Side-chain choices for an antibody Fv against a VapC family toxin

The target was a VapC family toxin from a type II toxin-antitoxin system of the TACK group of archaea. Its site was a mostly helical surface, with an acidic stretch beside a group of hydrophobic side chains.

Target sequence: MRVTRLSGVNVIDKNIIIYGYLNIDRRKREICRDILMMGFNGEYTPVIINHVMYEVLYELRYTYKLDEDTLETILGGIIFSEKWMKIDYRVSTIEKAREIQGMYGVSTSTAIILATMDEYNLKKIITDRGEFLVYPGVEVINPFTEVE

Starting Fv sequence: VH: QVQLPESGPRLVKPSETLSLTCSVSGESINNGRASWTWIRQHPGKGLEWIGNIKSSGRTKYSPSLKTRLTISIDTSKNQFYLRLNSATAADTAVYYCARRALVFDSRYGGFFIIDVWGQGTTVTVSS VL: DIVMTQSPLSLPVTPGEPASISCRSSQSLENVIGLVYLDWYLQKPGQSPQLLIYLVSNRASGVPDRFSGSGSGTYFTLKISRVEAEDVGVYYCMQGLDGPITFGQGTKVEIK

This is the structural model for those sequences.
Amino acid sequence: MRVTRLSGVNVIDKNIIIYGYLNIDRRKREICRDILMMGFNGEYTPVIINHVMYEVLYELRYTYKLDEDTLETILGGIIFSEKWMKIDYRVSTIEKAREIQGMYGVSTSTAIILATMDEYNLKKIITDRGEFLVYPGVEVINPFTEVE
Amino acid sequence: QVQLPESGPRLVKPSETLSLTCSVSGESINNGRASWTWIRQHPGKGLEWIGNIKSSGRTKYSPSLKTRLTISIDTSKNQFYLRLNSATAADTAVYYCARRALVFDSRYGGFFIIDVWGQGTTVTVSS
Amino acid sequence: DIVMTQSPLSLPVTPGEPASISCRSSQSLENVIGLVYLDWYLQKPGQSPQLLIYLVSNRASGVPDRFSGSGSGTYFTLKISRVEAEDVGVYYCMQGLDGPITFGQGTKVEIK
Repeated sequence: MRVTRLSGVNVIDKNIIIYGYLNIDRRKREICRDILMMGFNGEYTPVIINHVMYEVLYELRYTYKLDEDTLETILGGIIFSEKWMKIDYRVSTIEKAREIQGMYGVSTSTAIILATMDEYNLKKIITDRGEFLVYPGVEVINPFTEVE
Repeated sequence: QVQLPESGPRLVKPSETLSLTCSVSGESINNGRASWTWIRQHPGKGLEWIGNIKSSGRTKYSPSLKTRLTISIDTSKNQFYLRLNSATAADTAVYYCARRALVFDSRYGGFFIIDVWGQGTTVTVSS
Repeated sequence: DIVMTQSPLSLPVTPGEPASISCRSSQSLENVIGLVYLDWYLQKPGQSPQLLIYLVSNRASGVPDRFSGSGSGTYFTLKISRVEAEDVGVYYCMQGLDGPITFGQGTKVEIK
């Protein structure tokens, strides 16, 4: 099952990247690979937030222990792509993230991503993390609970 | 457009150091997607990868040559260099510089290819 | 080191006829993210090697469609559907999976 249509600007959460490149789960890999390649082809605008990139690097390096060439292939493919929008949160973003945690009870990672999305007026995220659903300002696309 | 001319002495005496320069033109050698590469071809034989260097200075060396081999880079001159100590007749070859680049294809995402080669320079190690 | 073995090492051909070169690797060339790092190069007489096929089956820019690559695992094939005089030279397979990068011995294609 593949996501039939994506459009506009979508923040990409870490697990979409991890599943798309690593064969951890065959079905999830096929779905996430399609999502990533549609973005690389310009069928929608994928967004990578620096906090998400840090989490991807950490997991690929320490959980999956990938060699340097493979890390460079994954991370460099995103970093050097003109199709990906790259967004950096600021030190001050952490204050907003704390307010979001207090209001909605989400993890620090989710709170930083949400605060960053608010600061950049980003409305859509592709993620498998249910925590995002509690936040009213963001449209959540979970590709694994397919509604089409 | 990108060219990689090799230069250096064509004759090297046994036990001396083989030293070559690759001059990169058509782009900056300070390219984070590139590994600047040395490859050689022995007379009447096949190709042998020697090693590469990134603009950061990080190197990878062929295990068979590692103890004699230094690859270096000077981003201000847009050049990278091969130094092979204690030369022997077995080091007689045509030496190529090449670019191993991170490229993108919508079917594969990012991957590496060697897409540009220099014209080659013959180095003979002889008395 | 991954050993790359080509066959045949010498391939005399008649123009207009098909040609086939095989390449066998001592281990799988697929990395953990599913890329299969098998490339083909052509070195024409008096020239530097030039990229012909990358990632098993993809023609490099400017390479005629008479060239095709296939294979998986440890066995790979380069085919020329109709050999032309300009196709003479030495063909090399190369694995880019793991350092050191290694090449096959080369297949010399020449007009008989």

Residues are numbered sequentially along each chain, and binder residues carry the label VH or VL. All structures and binding changes described here were predicted by a computational model, and none was observed experimentally.

In the starting design, basic residues formed salt bridges with the target's acidic stretch: VH K54 with E72, VH R58 with E68, and VH K60 and VH R100 with D69. The third heavy-chain loop, CDR-H3, also supplied hydrophobic packing, while VL I33 lay against target Y21, T70 and I74. Each variant was made from the best design so far, called the parent sequence, and compared with it.

VH R100A replaced the CDR-H3 arginine that paired with target D69. The variant scored below the parent sequence and was dropped. Alanine made no lasting contact, and VH F112 lost its packing against target D69. VH R58 gained a salt bridge to target E72, but this apparently could not make up for the losses at D69.

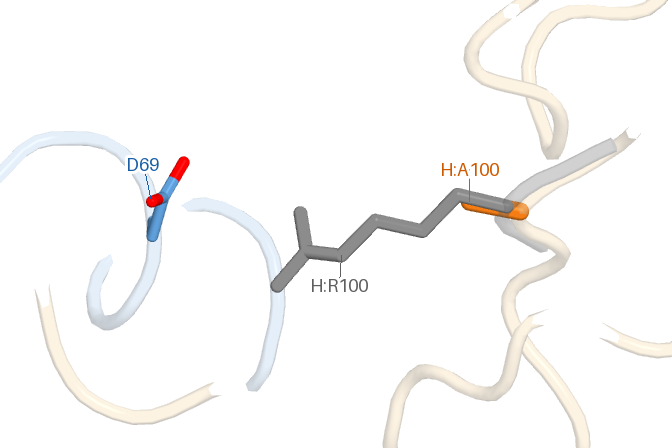
VH R100A beside target D69, with the old side chain in gray, the new one in orange and the target residue in blue. In every panel, a dashed line is a polar contact in that particular model; only those that persist from model to model count as bonds in the text.

VL G34N added a side chain where a CDR-L1 glycine had only grazed target R29. The score was essentially unchanged, and glycine stayed. The asparagine packed against target R29 and hydrogen-bonded to it. An exposed hydrogen bond often just replaces one made with water, which may explain the lack of gain.

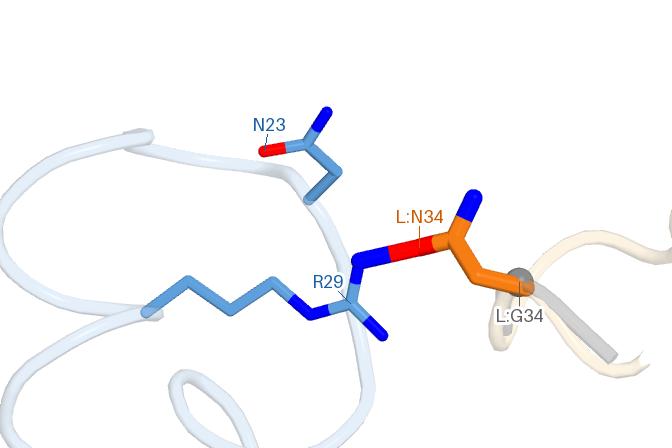
VL G34N with target N23 and R29.

VH G32S + VH L102I changed a glycine lightly touching target E72 and F80, and a leucine resting on target T73 and G76. The pair scored about level with the parent sequence and was not kept. Serine remained as peripheral as glycine, while isoleucine packed against target E72 instead of the leucine's partners, possibly an even trade.

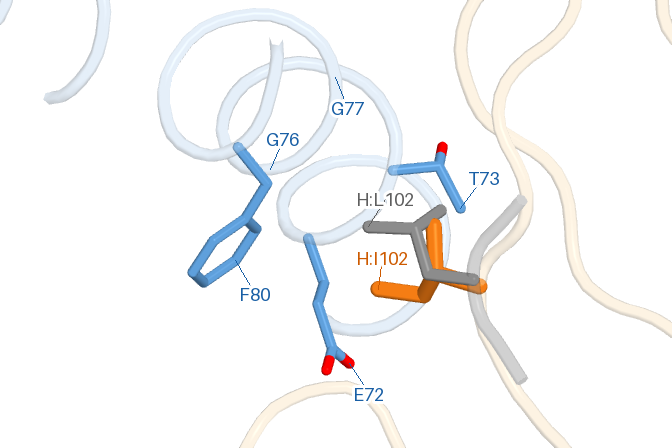
VH L102I among target E72, T73, G76, G77 and F80.

VH F104L replaced a CDR-H3 phenylalanine that lay against target F40. The modelled interaction got stronger, and this variant became the parent sequence. Leucine packed against target F80, and VH R58 added packing against target E68. The smaller side chain may have settled more easily among the target's aromatic rings, though the contacts did not make the reason clear.

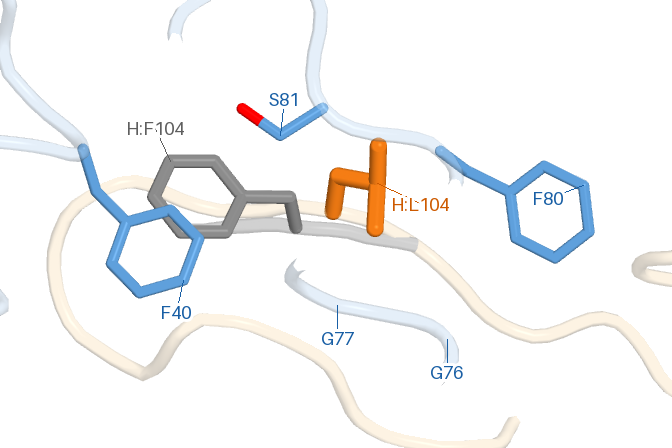
VH F104L with target F40, G76, G77, F80 and S81.

VH G110K put lysine in place of a CDR-H3 glycine that just brushed target T73. The variant scored far below the parent sequence and was discarded. The model could not place this Fv on the target reliably, so no new contacts could be read. One possible reason was the cost of bringing a charged group into a confined, largely nonpolar space.

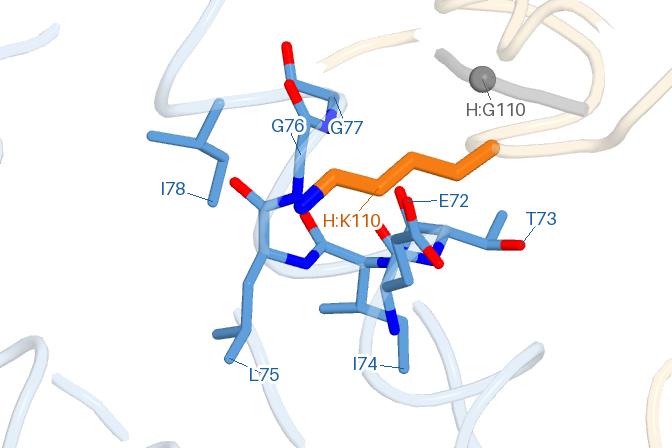
VH G110K, laid onto the earlier design's pose, with target residues E72 through I78.

VH G110W exchanged the same glycine, with its faint contact to target T73, for tryptophan. This variant was superior by the score and became the parent sequence, now carrying VH L104 and VH W110. The indole packed against target F40, G77, F80 and S81 and hydrogen-bonded to the G77 backbone. VH L104 shifted from target F80 to F40, and VH S106 lost its hydrogen bond to target N41. A glycine in a helix, such as target G77, leaves a shallow hollow with accessible backbone. A broad, flat ring bearing an NH donor probably suited that hollow well enough to outweigh the lost bond.

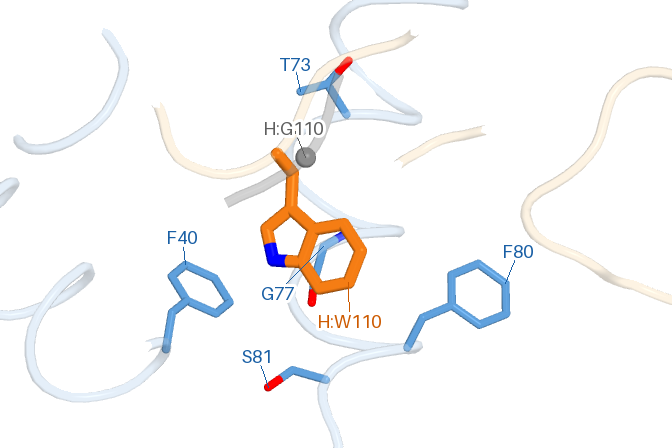
VH G110W with target F40, T73, G77, F80 and S81.

VH W110H + VL D98Y altered that tryptophan on the patch around target G77, along with a CDR-L3 aspartate that touched target D67 and sat near the like charges of target D67 and D69. The modelled interaction got weaker, and neither substitution was retained. Histidine still packed against target F40 and G77 but lost F80, S81 and the backbone hydrogen bond, while tyrosine scarcely reached target D67. Elsewhere, VH R33 gained a hydrogen bond to the target F80 backbone, and VH L104 reached target M37. Poorer coverage by the smaller ring was a plausible cause, but the two substitutions were not separated.

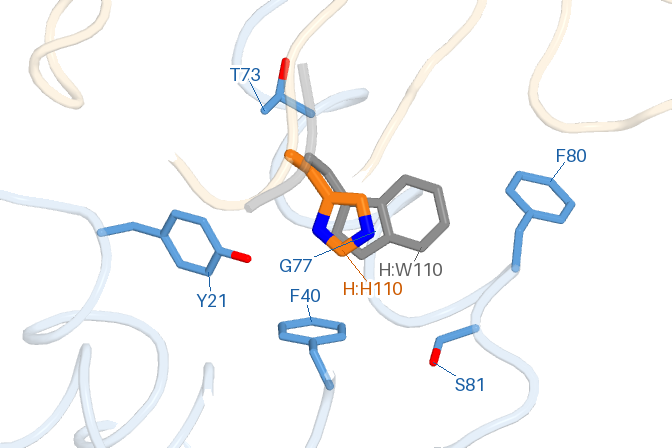
VH W110H with target Y21, F40, T73, G77, F80 and S81.

VH R33D + VL V32A changed an arginine leaning on target F80 and a valine in contact with target L66 and T70. The variant was inferior by the score, so the parent sequence stood. Aspartate still packed against target F80, whereas alanine only skimmed target L22, L66 and T70. Lost hydrophobic packing, an added negative charge near an acidic site, or both could have been responsible.

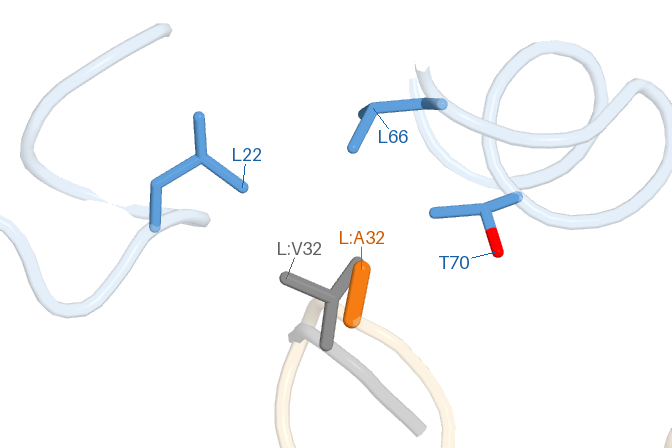
VL V32A with target L22, L66 and T70.

VH R107Y replaced an arginine that made a backbone hydrogen bond to target R33. The modelled interaction stayed about as strong, and arginine was retained. The bond persisted with tyrosine, as expected if it did not depend on the binder's side chain. VH R58 lost its salt bridge to target E68 without an evident net cost.

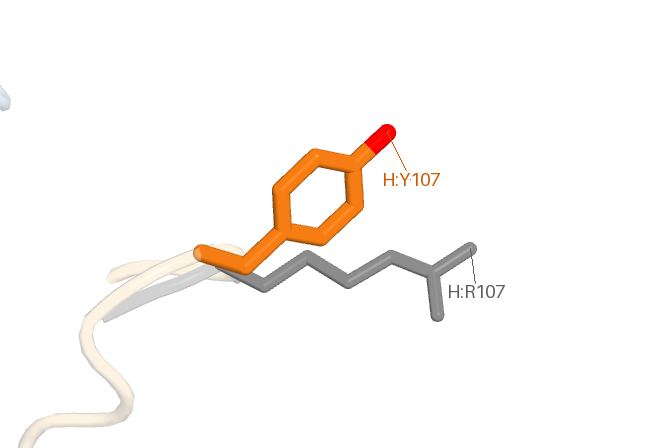
VH R107Y, with no target residue close enough to be drawn.

VH L104Y + VH Y108N changed the leucine now resting on target F40 and a tyrosine at the fringe of target R33. The variant scored above the parent sequence, and both substitutions were carried forward. VH Y104 packed against target M37 and F40 and hydrogen-bonded to N41, the target residue that VH S106 had earlier released. VH N108 remained marginal to target R33. Tyrosine offers a ring for nonpolar neighbours and a hydroxyl for an amide, so the contacts pointed to VH 104, although no variant isolated its contribution.

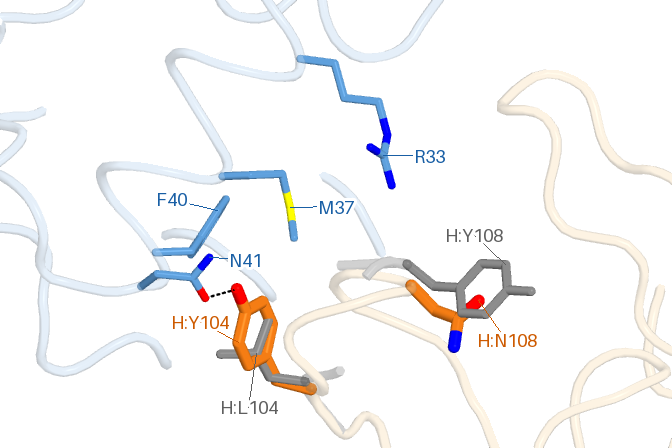
VH L104Y + VH Y108N with target R33, M37, F40 and N41.

VH W110L put an aliphatic side chain in place of the indole spanning target F40, G77, F80 and S81. The modelled interaction got much weaker, and tryptophan stayed. Leucine reached only target F40 and G77 and made no backbone hydrogen bond, and VH R58 lost its salt bridge to target E68. Hydrophobicity alone seemed insufficient to replace the indole.

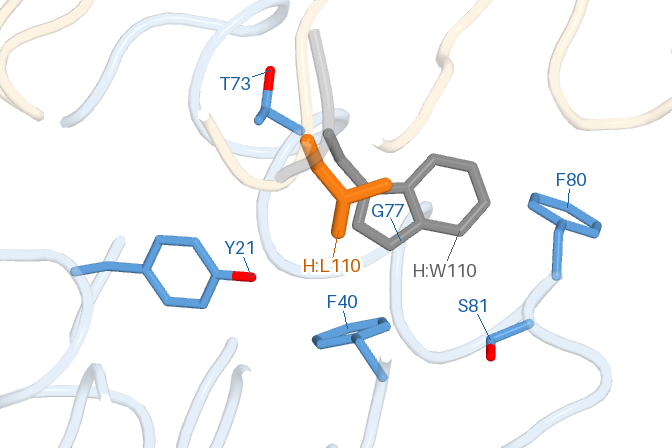
VH W110L with target Y21, F40, T73, G77, F80 and S81.

VH R107K + VL D98E conserved both charges, at the arginine with a backbone bond to target R33 and the aspartate near target D67 and D69. The score hardly moved, and the pair was not adopted. Lysine kept the backbone bond, while glutamate had no persistent target contact. Any relief of charge repulsion was apparently too small to register.

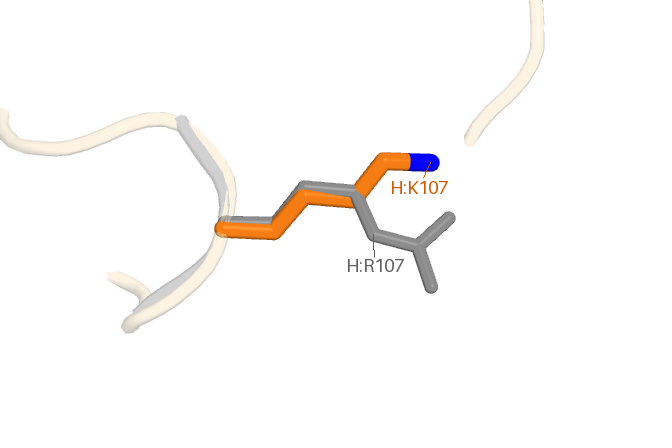
VH R107K, with no target residue near enough to appear.

VH W110F substituted a smaller aromatic ring for the tryptophan that covered target F40, G77, F80 and S81. It scored below the parent sequence and was set aside. Like leucine, phenylalanine kept only target F40 and G77 and lacked the hydrogen bond, and VL V32 also lost contact with target T70. The penalty was milder than with leucine, suggesting that a flat ring helped but that the indole's reach and NH group mattered as well.

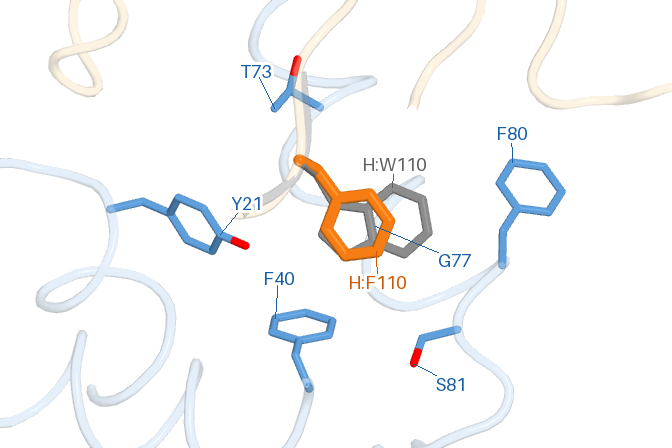
VH W110F with target Y21, F40, T73, G77, F80 and S81.

VL D98E, made alone, lengthened the acidic side chain close to target D67 and D69. The variant was comparable by the score, leaving the parent sequence in place. Glutamate no longer sat close to those charges but found no steady partner, implying that the original repulsion cost little.

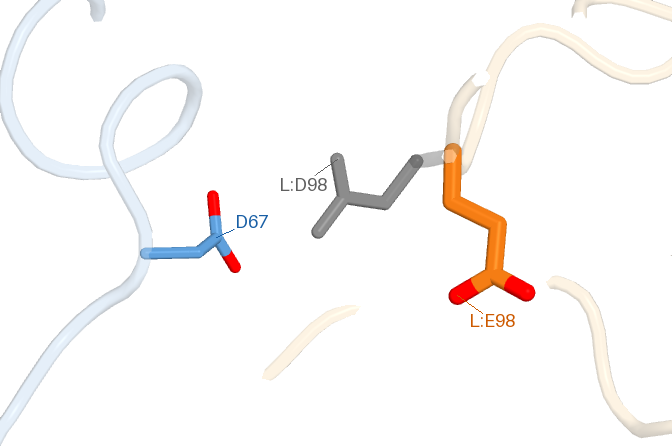
VL D98E with target D67.

VH G32A added a methyl group to the CDR-H1 glycine at the edge of target E72 and F80. The modelled interaction was about the same, and the substitution was not kept. Both the alanine and VH L102 now packed against target F80. These contacts may have added little because VH R33 and VH W110 already covered that ring.

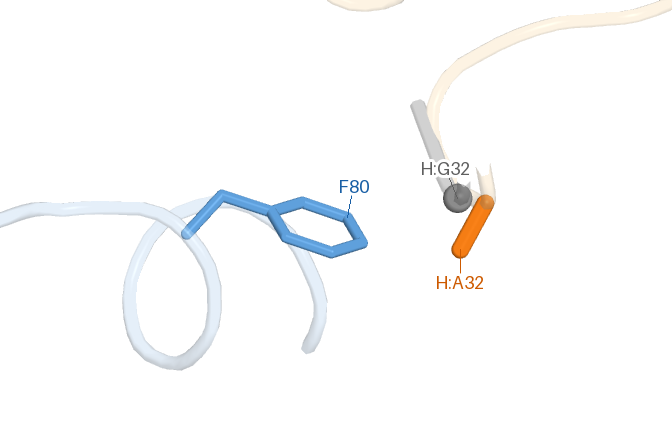
VH G32A with target F80.

VH I113V + VL D98E changed a CDR-H3 isoleucine with no stable target contact and, again, the aspartate near target D67 and D69. The variant scored on a par with the parent sequence and was not taken forward. Neither new side chain engaged the target consistently, which fitted a minor role for these conservative changes.

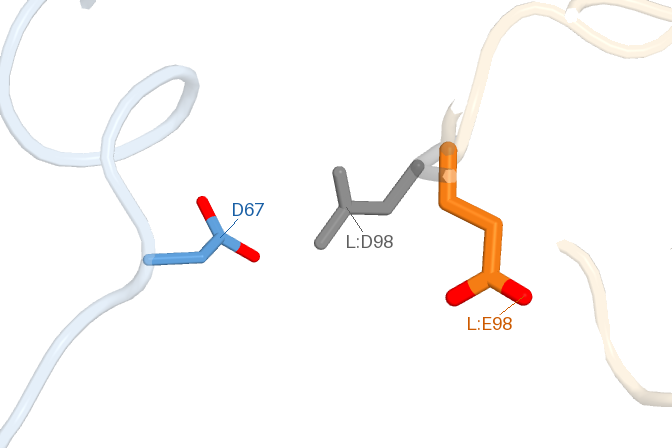
VL D98E, from the variant also carrying VH I113V, with target D67.

The best design overall carried VH F104Y + VH Y108N + VH G110W relative to the start, with VL unchanged. It scored far above the starting design, and its interface was predicted with confidence.

Final Fv sequence: VH: QVQLPESGPRLVKPSETLSLTCSVSGESINNGRASWTWIRQHPGKGLEWIGNIKSSGRTKYSPSLKTRLTISIDTSKNQFYLRLNSATAADTAVYYCARRALVYDSRNGWFFIIDVWGQGTTVTVSS VL: DIVMTQSPLSLPVTPGEPASISCRSSQSLENVIGLVYLDWYLQKPGQSPQLLIYLVSNRASGVPDRFSGSGSGTYFTLKISRVEAEDVGVYYCMQGLDGPITFGQGTKVEIK

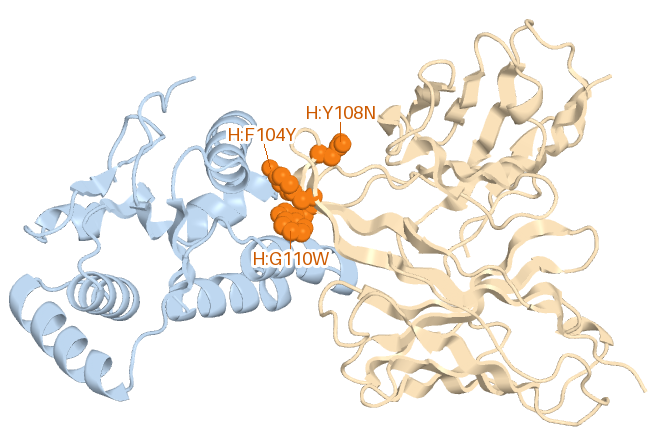
The whole final complex, with the target in pale blue, the binder in pale orange and the side chains that differ from the start as orange spheres.

For this target, the predictions most clearly favored tryptophan at VH 110, covering target F40, G77, F80 and S81 and bonding to the G77 backbone. Glycine and phenylalanine were inferior there, leucine and lysine far inferior, and histidine scored lower in a paired substitution. At VH 104 they favored leucine over the original phenylalanine, and then tyrosine, tested together with VH N108, which reached target M37, F40 and N41.

The predictions also favored keeping positive charge opposite the target's acidic stretch, with direct evidence for VH R100 at target D69, while VH K54, VH R58 and VH K60 made salt bridges but were never varied. VH L102, VH F112, VL V32 and VL I33 supplied the surrounding hydrophobic packing. Substitutions tried at VH 32, 102, 107 and 113, at VL 34, and to glutamate at VL 98 made little difference, even when they added contacts. The changes to avoid, by the model's account, were replacing the VH 110 indole, truncating VH R100, and combining an acid at VH 33 with a smaller side chain at VL 32.